Biochemist: What surface does this 63-residue minibinder cover on its target, the probable chemoreceptor glutamine deamidase CheD from the Terrabacteria group?

The target sequence is MGDIKQYYLQPGFIYVSKDNYLINTVLGSCISVCIWDCELNFGGMNHYIYSRDKCGERNAKFGDVSTPYLIKLMREYGSEIKNLRAHVVGGGFNPELGSKIGDENSEIAIEILKAYNIIIVTKDLGEATGRKVIFNNSNGEILVYKGINVRRSDWYNDNTK

The starting binder is MKYRIKVDDPDKSTVSFNGKEYNMSKARDPDGDPVVALSSKDDETRLKGQMNEDNEVEIERVR

The predicted pose of the binder on its target:
Amino acid sequence: MGDIKQYYLQPGFIYVSKDNYLINTVLGSCISVCIWDCELNFGGMNHYIYSRDKCGERNAKFGDVSTPYLIKLMREYGSEIKNLRAHVVGGGFNPELGSKIGDENSEIAIEILKAYNIIIVTKDLGEATGRKVIFNNSNGEILVYKGINVRRSDWYNDNTK
Amino acid sequence: MKYRIKVDDPDKSTVSFNGKEYNMSKARDPDGDPVVALSSKDDETRLKGQMNEDNEVEIERVR
């Protein structure tokens, strides 16, 4: 018997699989939306950095692009919206930078999921903390670790300047 | 299902599982081996934590 496959999701990317994965990421002000189909037992996850696409680039690092695309991928794999469930995690703040980036990222995720009528099961948002996240894409279980050695700086500021 | 995560200082950490928050603390099992206690005021879901050699906590749902 082997271990469940693991996938590390980098900022700006989306991952969906029909196979069972533990999808891992590290979050600061960034957000991951985790979506799974509770009938078909598969799912995916994004990791986006900014709330909205300002330039029309249509890049998954923007929440208003990434989350609709994650939903689209779920539907292309056969999901019906009524069977989708979501977690929204991240959106922390750096006291020196304030909460604006994290709050905007959190708000856009919730707005989009509600607009699609997707049930949000868990919100783990805000606070002055980084997060390590493990999402089990087949059953929707999620583990979120919050502690002093989450490496927030690698994920907060990688593309601001 | 067992979840493994590196933990620097359990006594300064929390973990949430399916939206329910647990405080971590260092403890020992009856055999004297180090474990991580996972506690919440709401006991509907119980978790157990075991330390391994790589400063990882293995977390598992007990019920």
């Amino acid at each position: 018997m082997g271990d469940i496959k693991q996938y590390y999701l980098q900022p700006g990317f989306i991952y969906v699989s029909k196979d069972n994965y533990l999808i891992n990421t590290v979050l600061g002000s960034c957000i991951s939306v985790c979506i799974w189909d509770c009938e078909l037992n598969f799912g995916g996850m994004n990791h986006y950095i900014y709330s909205r696409d300002k330039c029309g680039e249509r890049n998954a690092k923007f929440g208003d692009v990434s989350t609709p695309y994650l939903i689209k991928l779920m539907r292309e794999y056969g999901s019906e919206i009524k069977n989708l469930r979501a977690h929204v995690v991240g959106g922390g703040f750096n006291p020196e930078l304030g909460s604006k980036i994290g709050d905007e990222n959190s708000e856009i995720a919730i707005e989009i999921l509600k607009a699609y009528n997707i049930i949000i099961v868990t919100k783990d948002l805000g606070e002055a903390t980084g997060r390590k996240v493990i999402f089990n894409n087949s059953n929707g279980e999620i583990l979120v670790y919050k502690g002093i050695n989450v490496r927030r700086s690698d994920w907060y500021n990688d593309n601001t300047k | 299902m067992k979840y493994r995560i590196k933990v620097d200082d359990p006594d300064k950490s929390t973990v949430s599982f399916n939206g329910k928050e647990y405080n971590m603390s260092k403890a020992r099992d009856p055999d004297g081996d180090p474990v991580v206690a996972l506690s919440s005021k709401d006991d509907e879901t119980r978790l157990k934590g075991q330390m391994n050699e790589d400063n990882e906590v293995e977390i598992e749902r007990v019920r």

Structural biologist: It covers the edge and adjoining face of a beta sheet. Binder strand 2 and the following loop pair backbone to backbone with target I142, V144 and K146, while binder side chains rest against target L22, I134, L143 and Y145. All structures and binding outcomes here are computed, and none has been measured.

Biochemist: In which direction does S16I+F17H push binding?

Structural biologist: Sharply downward, by prediction. In the starting binder, S16 hydrogen-bonds to target D124, and F17 lies against target E141 and L143. The variant has no reliable placement, so its contacts are unknown. Removing a hydroxyl and making the ring more polar could both contribute.

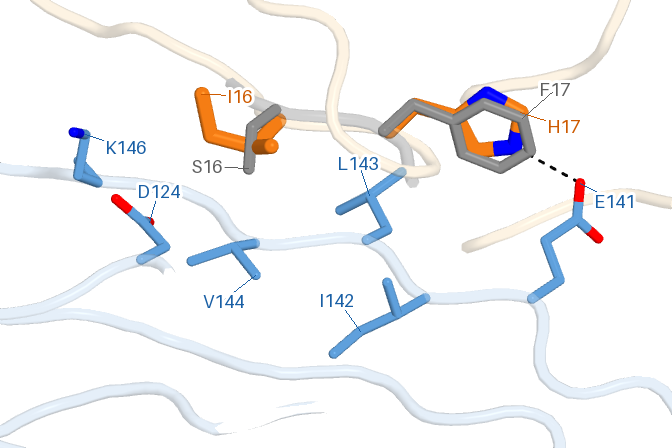
S16I+F17H near target D124, E141 and L143, with old side chains gray, new ones orange and target residues blue. These views use one predicted model apiece and draw its polar contacts as dashes; the text goes by what most predictions agree on, which may be fewer bonds.

Biochemist: Should I5F+N18H bind worse than the current lead, our starting design?

Structural biologist: Yes, it is predicted to be far worse. Binder F5 trades target K132 for I134 and L143, while binder Y3 loses target N136, suggesting crowding. Binder H18 keeps the backbone pairing with target I142 but lacks asparagine's additional hydrogen bond to that backbone.

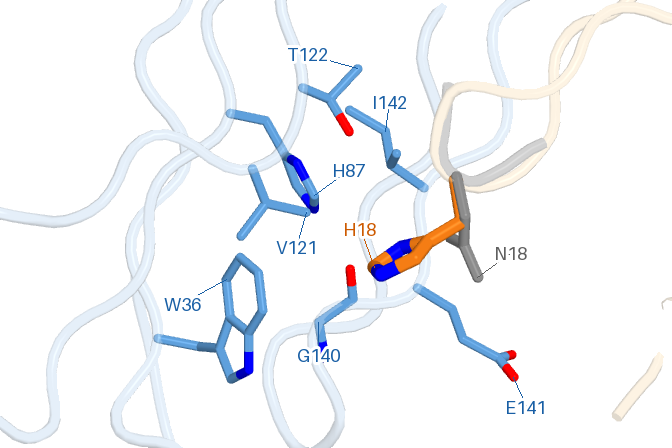
N18H beside target G140, E141 and I142.

Biochemist: Does binding survive I5E+V15W intact?

Structural biologist: No, predicted binding weakens greatly. Binder E5 turns packing against target K132 into a salt bridge, and W15 reaches target Y145 as well as L143. However, binder Y3 loses target L22 and its hydrogen bond to N136. The new contacts may come at the expense of the neighboring fit.

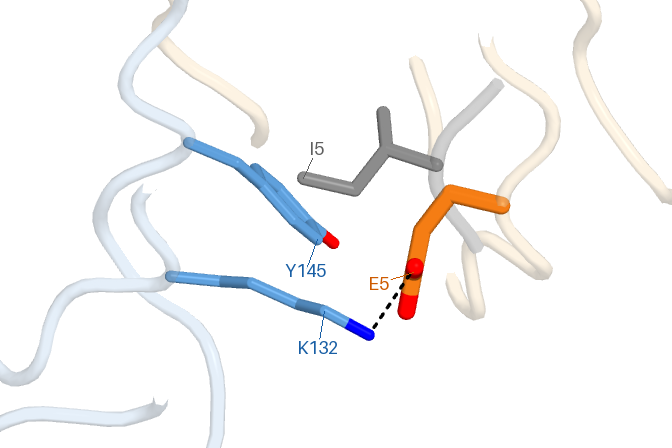
I5E beside target K132 and Y145.

Biochemist: Which way does S39T+T45V move binding?

Structural biologist: Upward in the prediction, making this the current lead. Neither position, in binder strand 4 and a loop respectively, touches the target consistently before or after, and binder R61 loses its salt bridge to target E141. The contacts do not explain the gain.

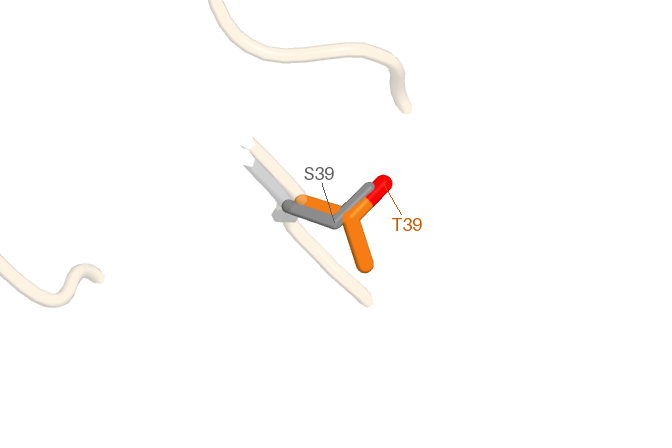
S39T, with no target residue near enough to draw.

Biochemist: With those mutations carried forward, should Y3Q+K6E bind worse?

Structural biologist: Yes, the expected binding is much poorer. Binder Y3, in strand 1, nestles against target L22 and I134 and hydrogen-bonds to N136 and E141. Glutamine keeps some packing but neither bond, perhaps for lack of reach. Binder position 6 retains its backbone bond to target K132.

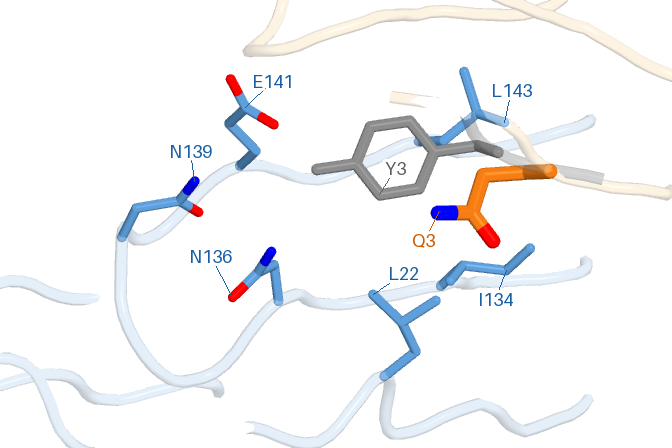
Y3Q among target L22, I134, N136 and E141.

Biochemist: Does binding hold up under I5V+S16T?

Structural biologist: Yes, it is modeled as about the same, so the current lead stays. The smaller binder V5 loses target I134 but still meets K132 and Y145. Binder T16, which also has a hydroxyl, preserves the bond to target D124. The salt bridge from binder E21 to target K146 disappears without evident net cost.

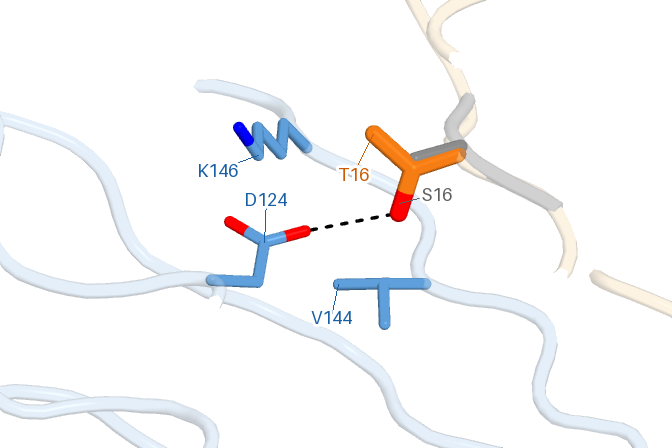
S16T beside target D124, V144 and K146.

Biochemist: Where does N18Y+G19N take binding?

Structural biologist: Far down, according to the prediction. In the loop after binder strand 2, Y18 spreads onto target H87, V121 and G140, and N19 bonds to the backbone of target V121. Yet the N18 side-chain bond to target I142 goes, as does binder E21's salt bridge. Losing glycine may also strain the turn.

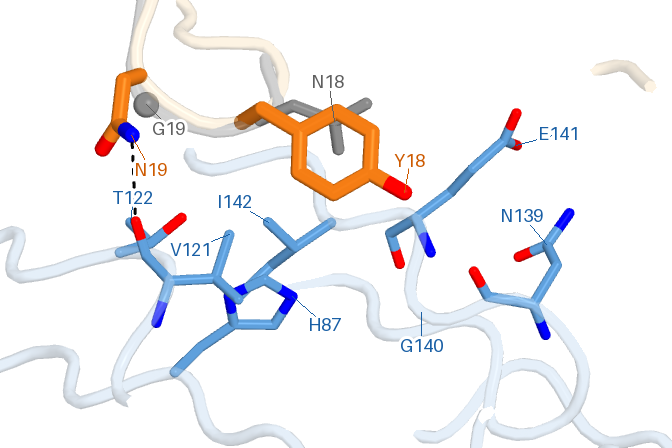
N18Y+G19N near target H87, V121, T122 and I142.

Biochemist: Would you expect D8S+N18K to bind worse than the current lead?

Structural biologist: Yes, I would expect much worse. Binder loop residue D8 hydrogen-bonds to target N149, which the shorter serine only grazes. Binder K18 gains a salt bridge to target E141 but loses the bonds to I142, and the binder shifts. Charge pairing apparently cannot make up for these losses.

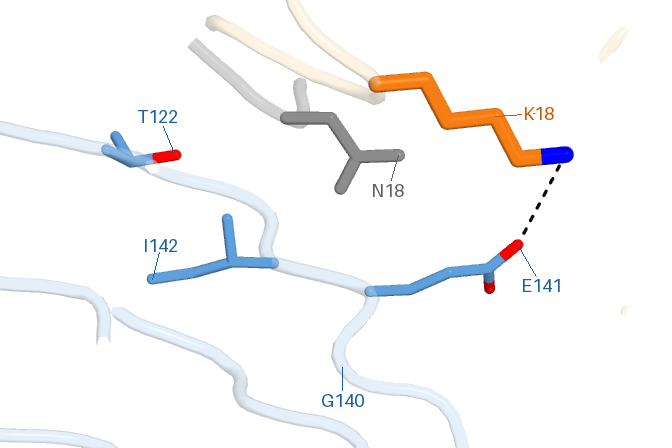
N18K beside target E141 and I142.

Biochemist: Does binding come through V15W+N18F intact?

Structural biologist: No, computed binding falls steeply, and no dependable bound arrangement emerges. Binder V15 ordinarily touches target L143, and N18 bonds to target I142. The large rings may fit poorly along the paired strands, and phenylalanine cannot supply asparagine's side-chain hydrogen bond.

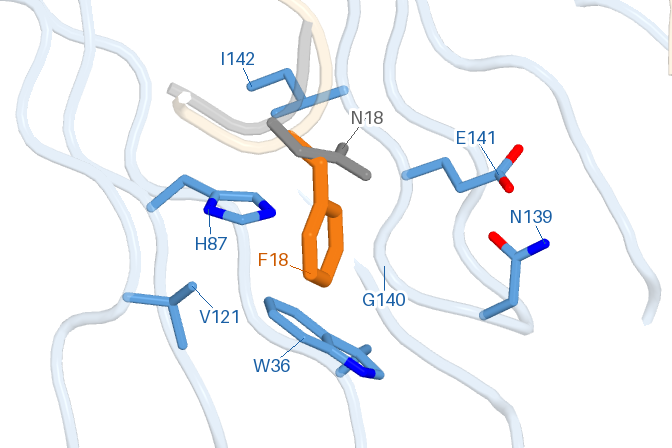
N18F near target H87, E141 and I142.

Biochemist: In which direction does Y3F+I5V push binding?

Structural biologist: Downward, in the model. Without the hydroxyl, binder F3 loses the bonds to target N136 and E141, and it trades packing on L22 and N136 for L143. Binder V5 retains only target Y145. Since I5V is tolerated alongside S16T, I suspect the hydroxyl matters, though Y3F is not examined alone.

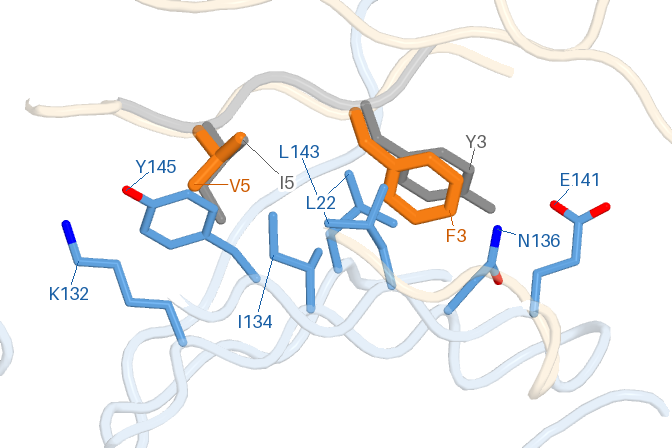
Y3F+I5V among target I134, N136, E141 and Y145.

Biochemist: Should Y3Q+M24Q fall below the current lead?

Structural biologist: Yes, far below in predicted binding. The mutations replace binder Y3, with its bonds to target N136 and E141, and strand 3's M24, which leans on target Y145. Polar glutamines may suit these partly hydrophobic sites poorly, but the complex is too uncertain to assign new contacts.

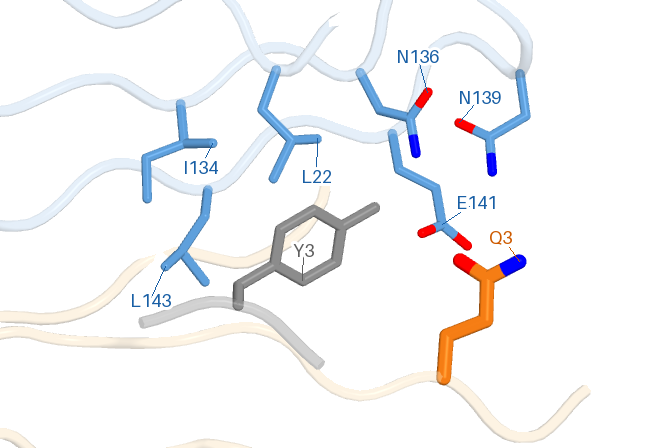
Y3Q laid onto the earlier design's pose, near target L22, I134, N136 and E141.

Biochemist: Does binding withstand I5Y+S16E?

Structural biologist: No, it is predicted to weaken severely, with no trustworthy position for the binder. Binder I5 fits against target K132, I134 and Y145, where tyrosine may be too bulky. Glutamate at binder position 16 would replace a hydrogen-bond donor with a negative charge beside target D124, probably causing repulsion.

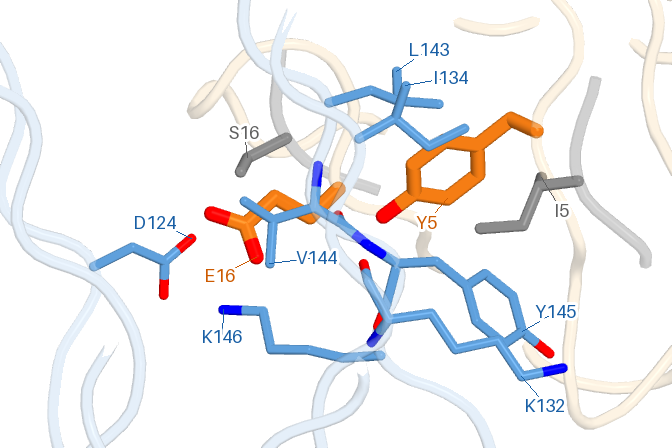
I5Y+S16E laid onto the earlier design's pose, near target D124, K132 and Y145.

Biochemist: Which way does D8E+T14S send binding?

Structural biologist: Nowhere much; predicted binding stays put, and so does the current lead. Binder E8 keeps aspartate's hydrogen bond and packing with target N149. Binder S14 pairs with target K146 through the backbone, an interaction that does not require threonine's methyl group.

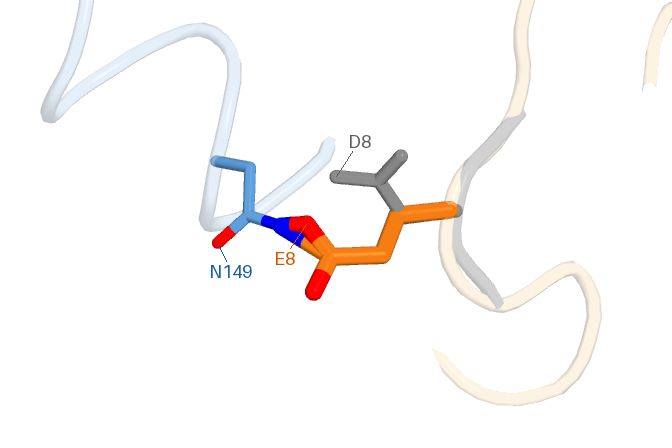
D8E beside target N149.

Biochemist: Is S13Q+F17H likely to bind worse than the current lead?

Structural biologist: Yes, far worse by prediction. Binder S13 tucks against target Y145 and hydrogen-bonds to it, while F17 covers target E141 and L143. The variant cannot be placed convincingly. Both F17H variants fare badly, hinting that a nonpolar ring matters, but each carries another mutation.

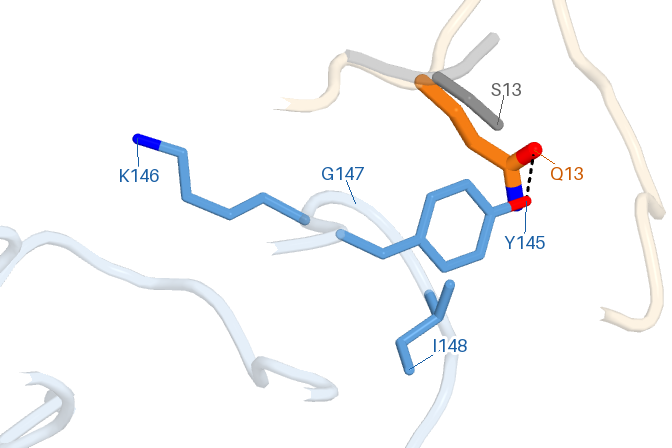
S13Q near target Y145, K146 and G147.

Biochemist: Does binding survive T14S+E21H intact?

Structural biologist: Yes, and it is predicted to improve, so this becomes the current lead. Binder S14 keeps the backbone pairing with target K146. In binder strand 3, H21 gives up glutamate's salt bridge to that lysine and makes no lasting target contact. T14S also appears in a neutral variant, which hints at E21H or the combination, but the contacts offer no explanation.

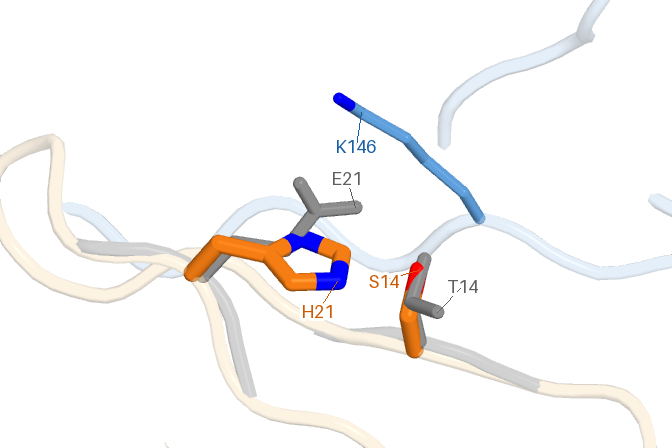
T14S+E21H beside target K146.

Biochemist: From that design, where does V7Y+G19N push binding?

Structural biologist: Steeply downward, as modeled. Binder loop position 7 still touches target Y145, and position 19 still only brushes target T122. Elsewhere, binder D8 gains a backbone bond to target Y145, while S16 loses its bond to target D124. The larger loop residues may disturb strand 2 indirectly.

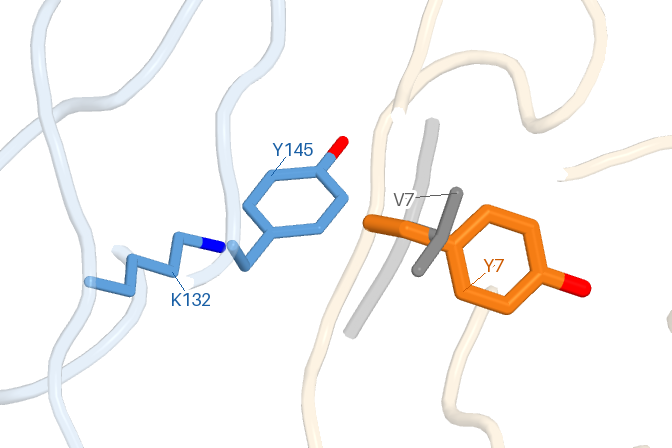
V7Y beside target K132 and Y145.

Biochemist: Should S13R+S14D bind worse than the current lead?

Structural biologist: Yes, the prediction is much worse. Binder R13 exchanges serine's hydrogen bond to target Y145 for one to the G147 backbone. Binder D14 keeps its pairing and adds packing with target K146, but forms no salt bridge. Binder K12 also loses target I148. These losses may outweigh the gains, including binder R61's restored bridge to target E141.

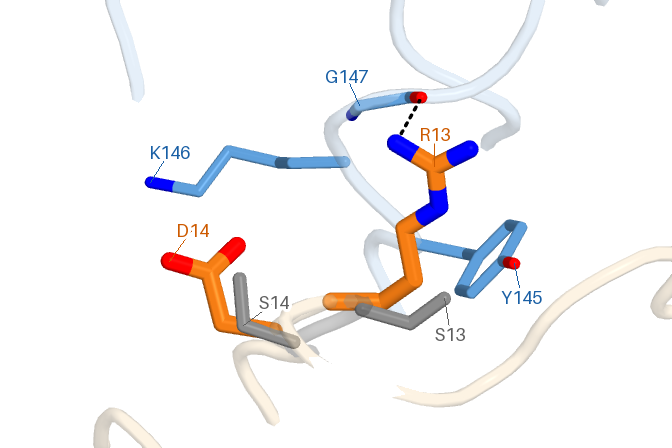
S13R+S14D beside target Y145, K146 and G147.

Biochemist: Does binding stay intact with S13D+S16Y?

Structural biologist: No, it is computed to weaken. Binder D13 preserves the hydrogen bond and packing with target Y145. Binder Y16 stays paired with target V144 but leans on K146 instead of bonding to D124, and binder K12 loses target I148. The missing D124 bond is a plausible contributor.

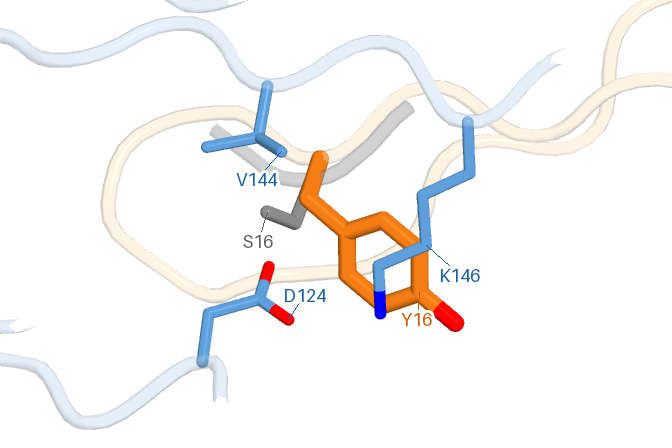
S16Y beside target D124, V144 and K146.

Biochemist: Which design comes out best overall?

Structural biologist: The one carrying T14S+E21H+S39T+T45V. It is predicted to bind better than the start, and its interface is modeled with confidence.

Its sequence is MKYRIKVDDPDKSSVSFNGKHYNMSKARDPDGDPVVALTSKDDEVRLKGQMNEDNEVEIERVR

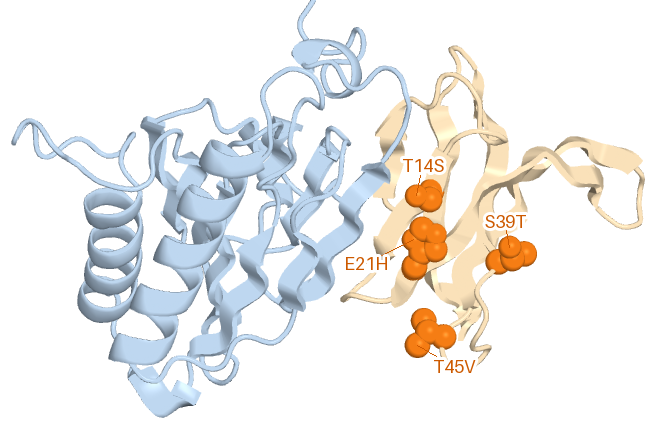
The final complex, with the target pale blue, the binder pale orange and the side chains changed by T14S+E21H+S39T+T45V as orange spheres.

Biochemist: What does this target want from a binder?

Structural biologist: The predictions favor extending its sheet, with binder positions 14, 16 and 18 pairing to target K146, V144 and I142. Compact polar side chains suit this stretch of the binder: serine at 13 for target Y145, serine or threonine at 14, either of those at 16 for target D124, and asparagine at 18 for the target I142 backbone. An acidic residue at binder position 8 reaches target N149.

Across the sheet's face, they favor binder Y3, whose ring packs while its hydroxyl bonds to target N136 and E141. Modest hydrophobic residues at binder positions 5, 7 and 15, together with F17, M24 and I59, cover target L143 and Y145.

Because the mutations come in pairs, individual preferences remain inferences. Still, the predictions argue against aromatic bulk at binder positions 5, 7 and 15, long side chains at 13 and 16, and replacing Y3, F17, N18 or G19, even for an extra contact or salt bridge. They favor preserving that close-fitting center and confining changes to conservative swaps or positions outside it.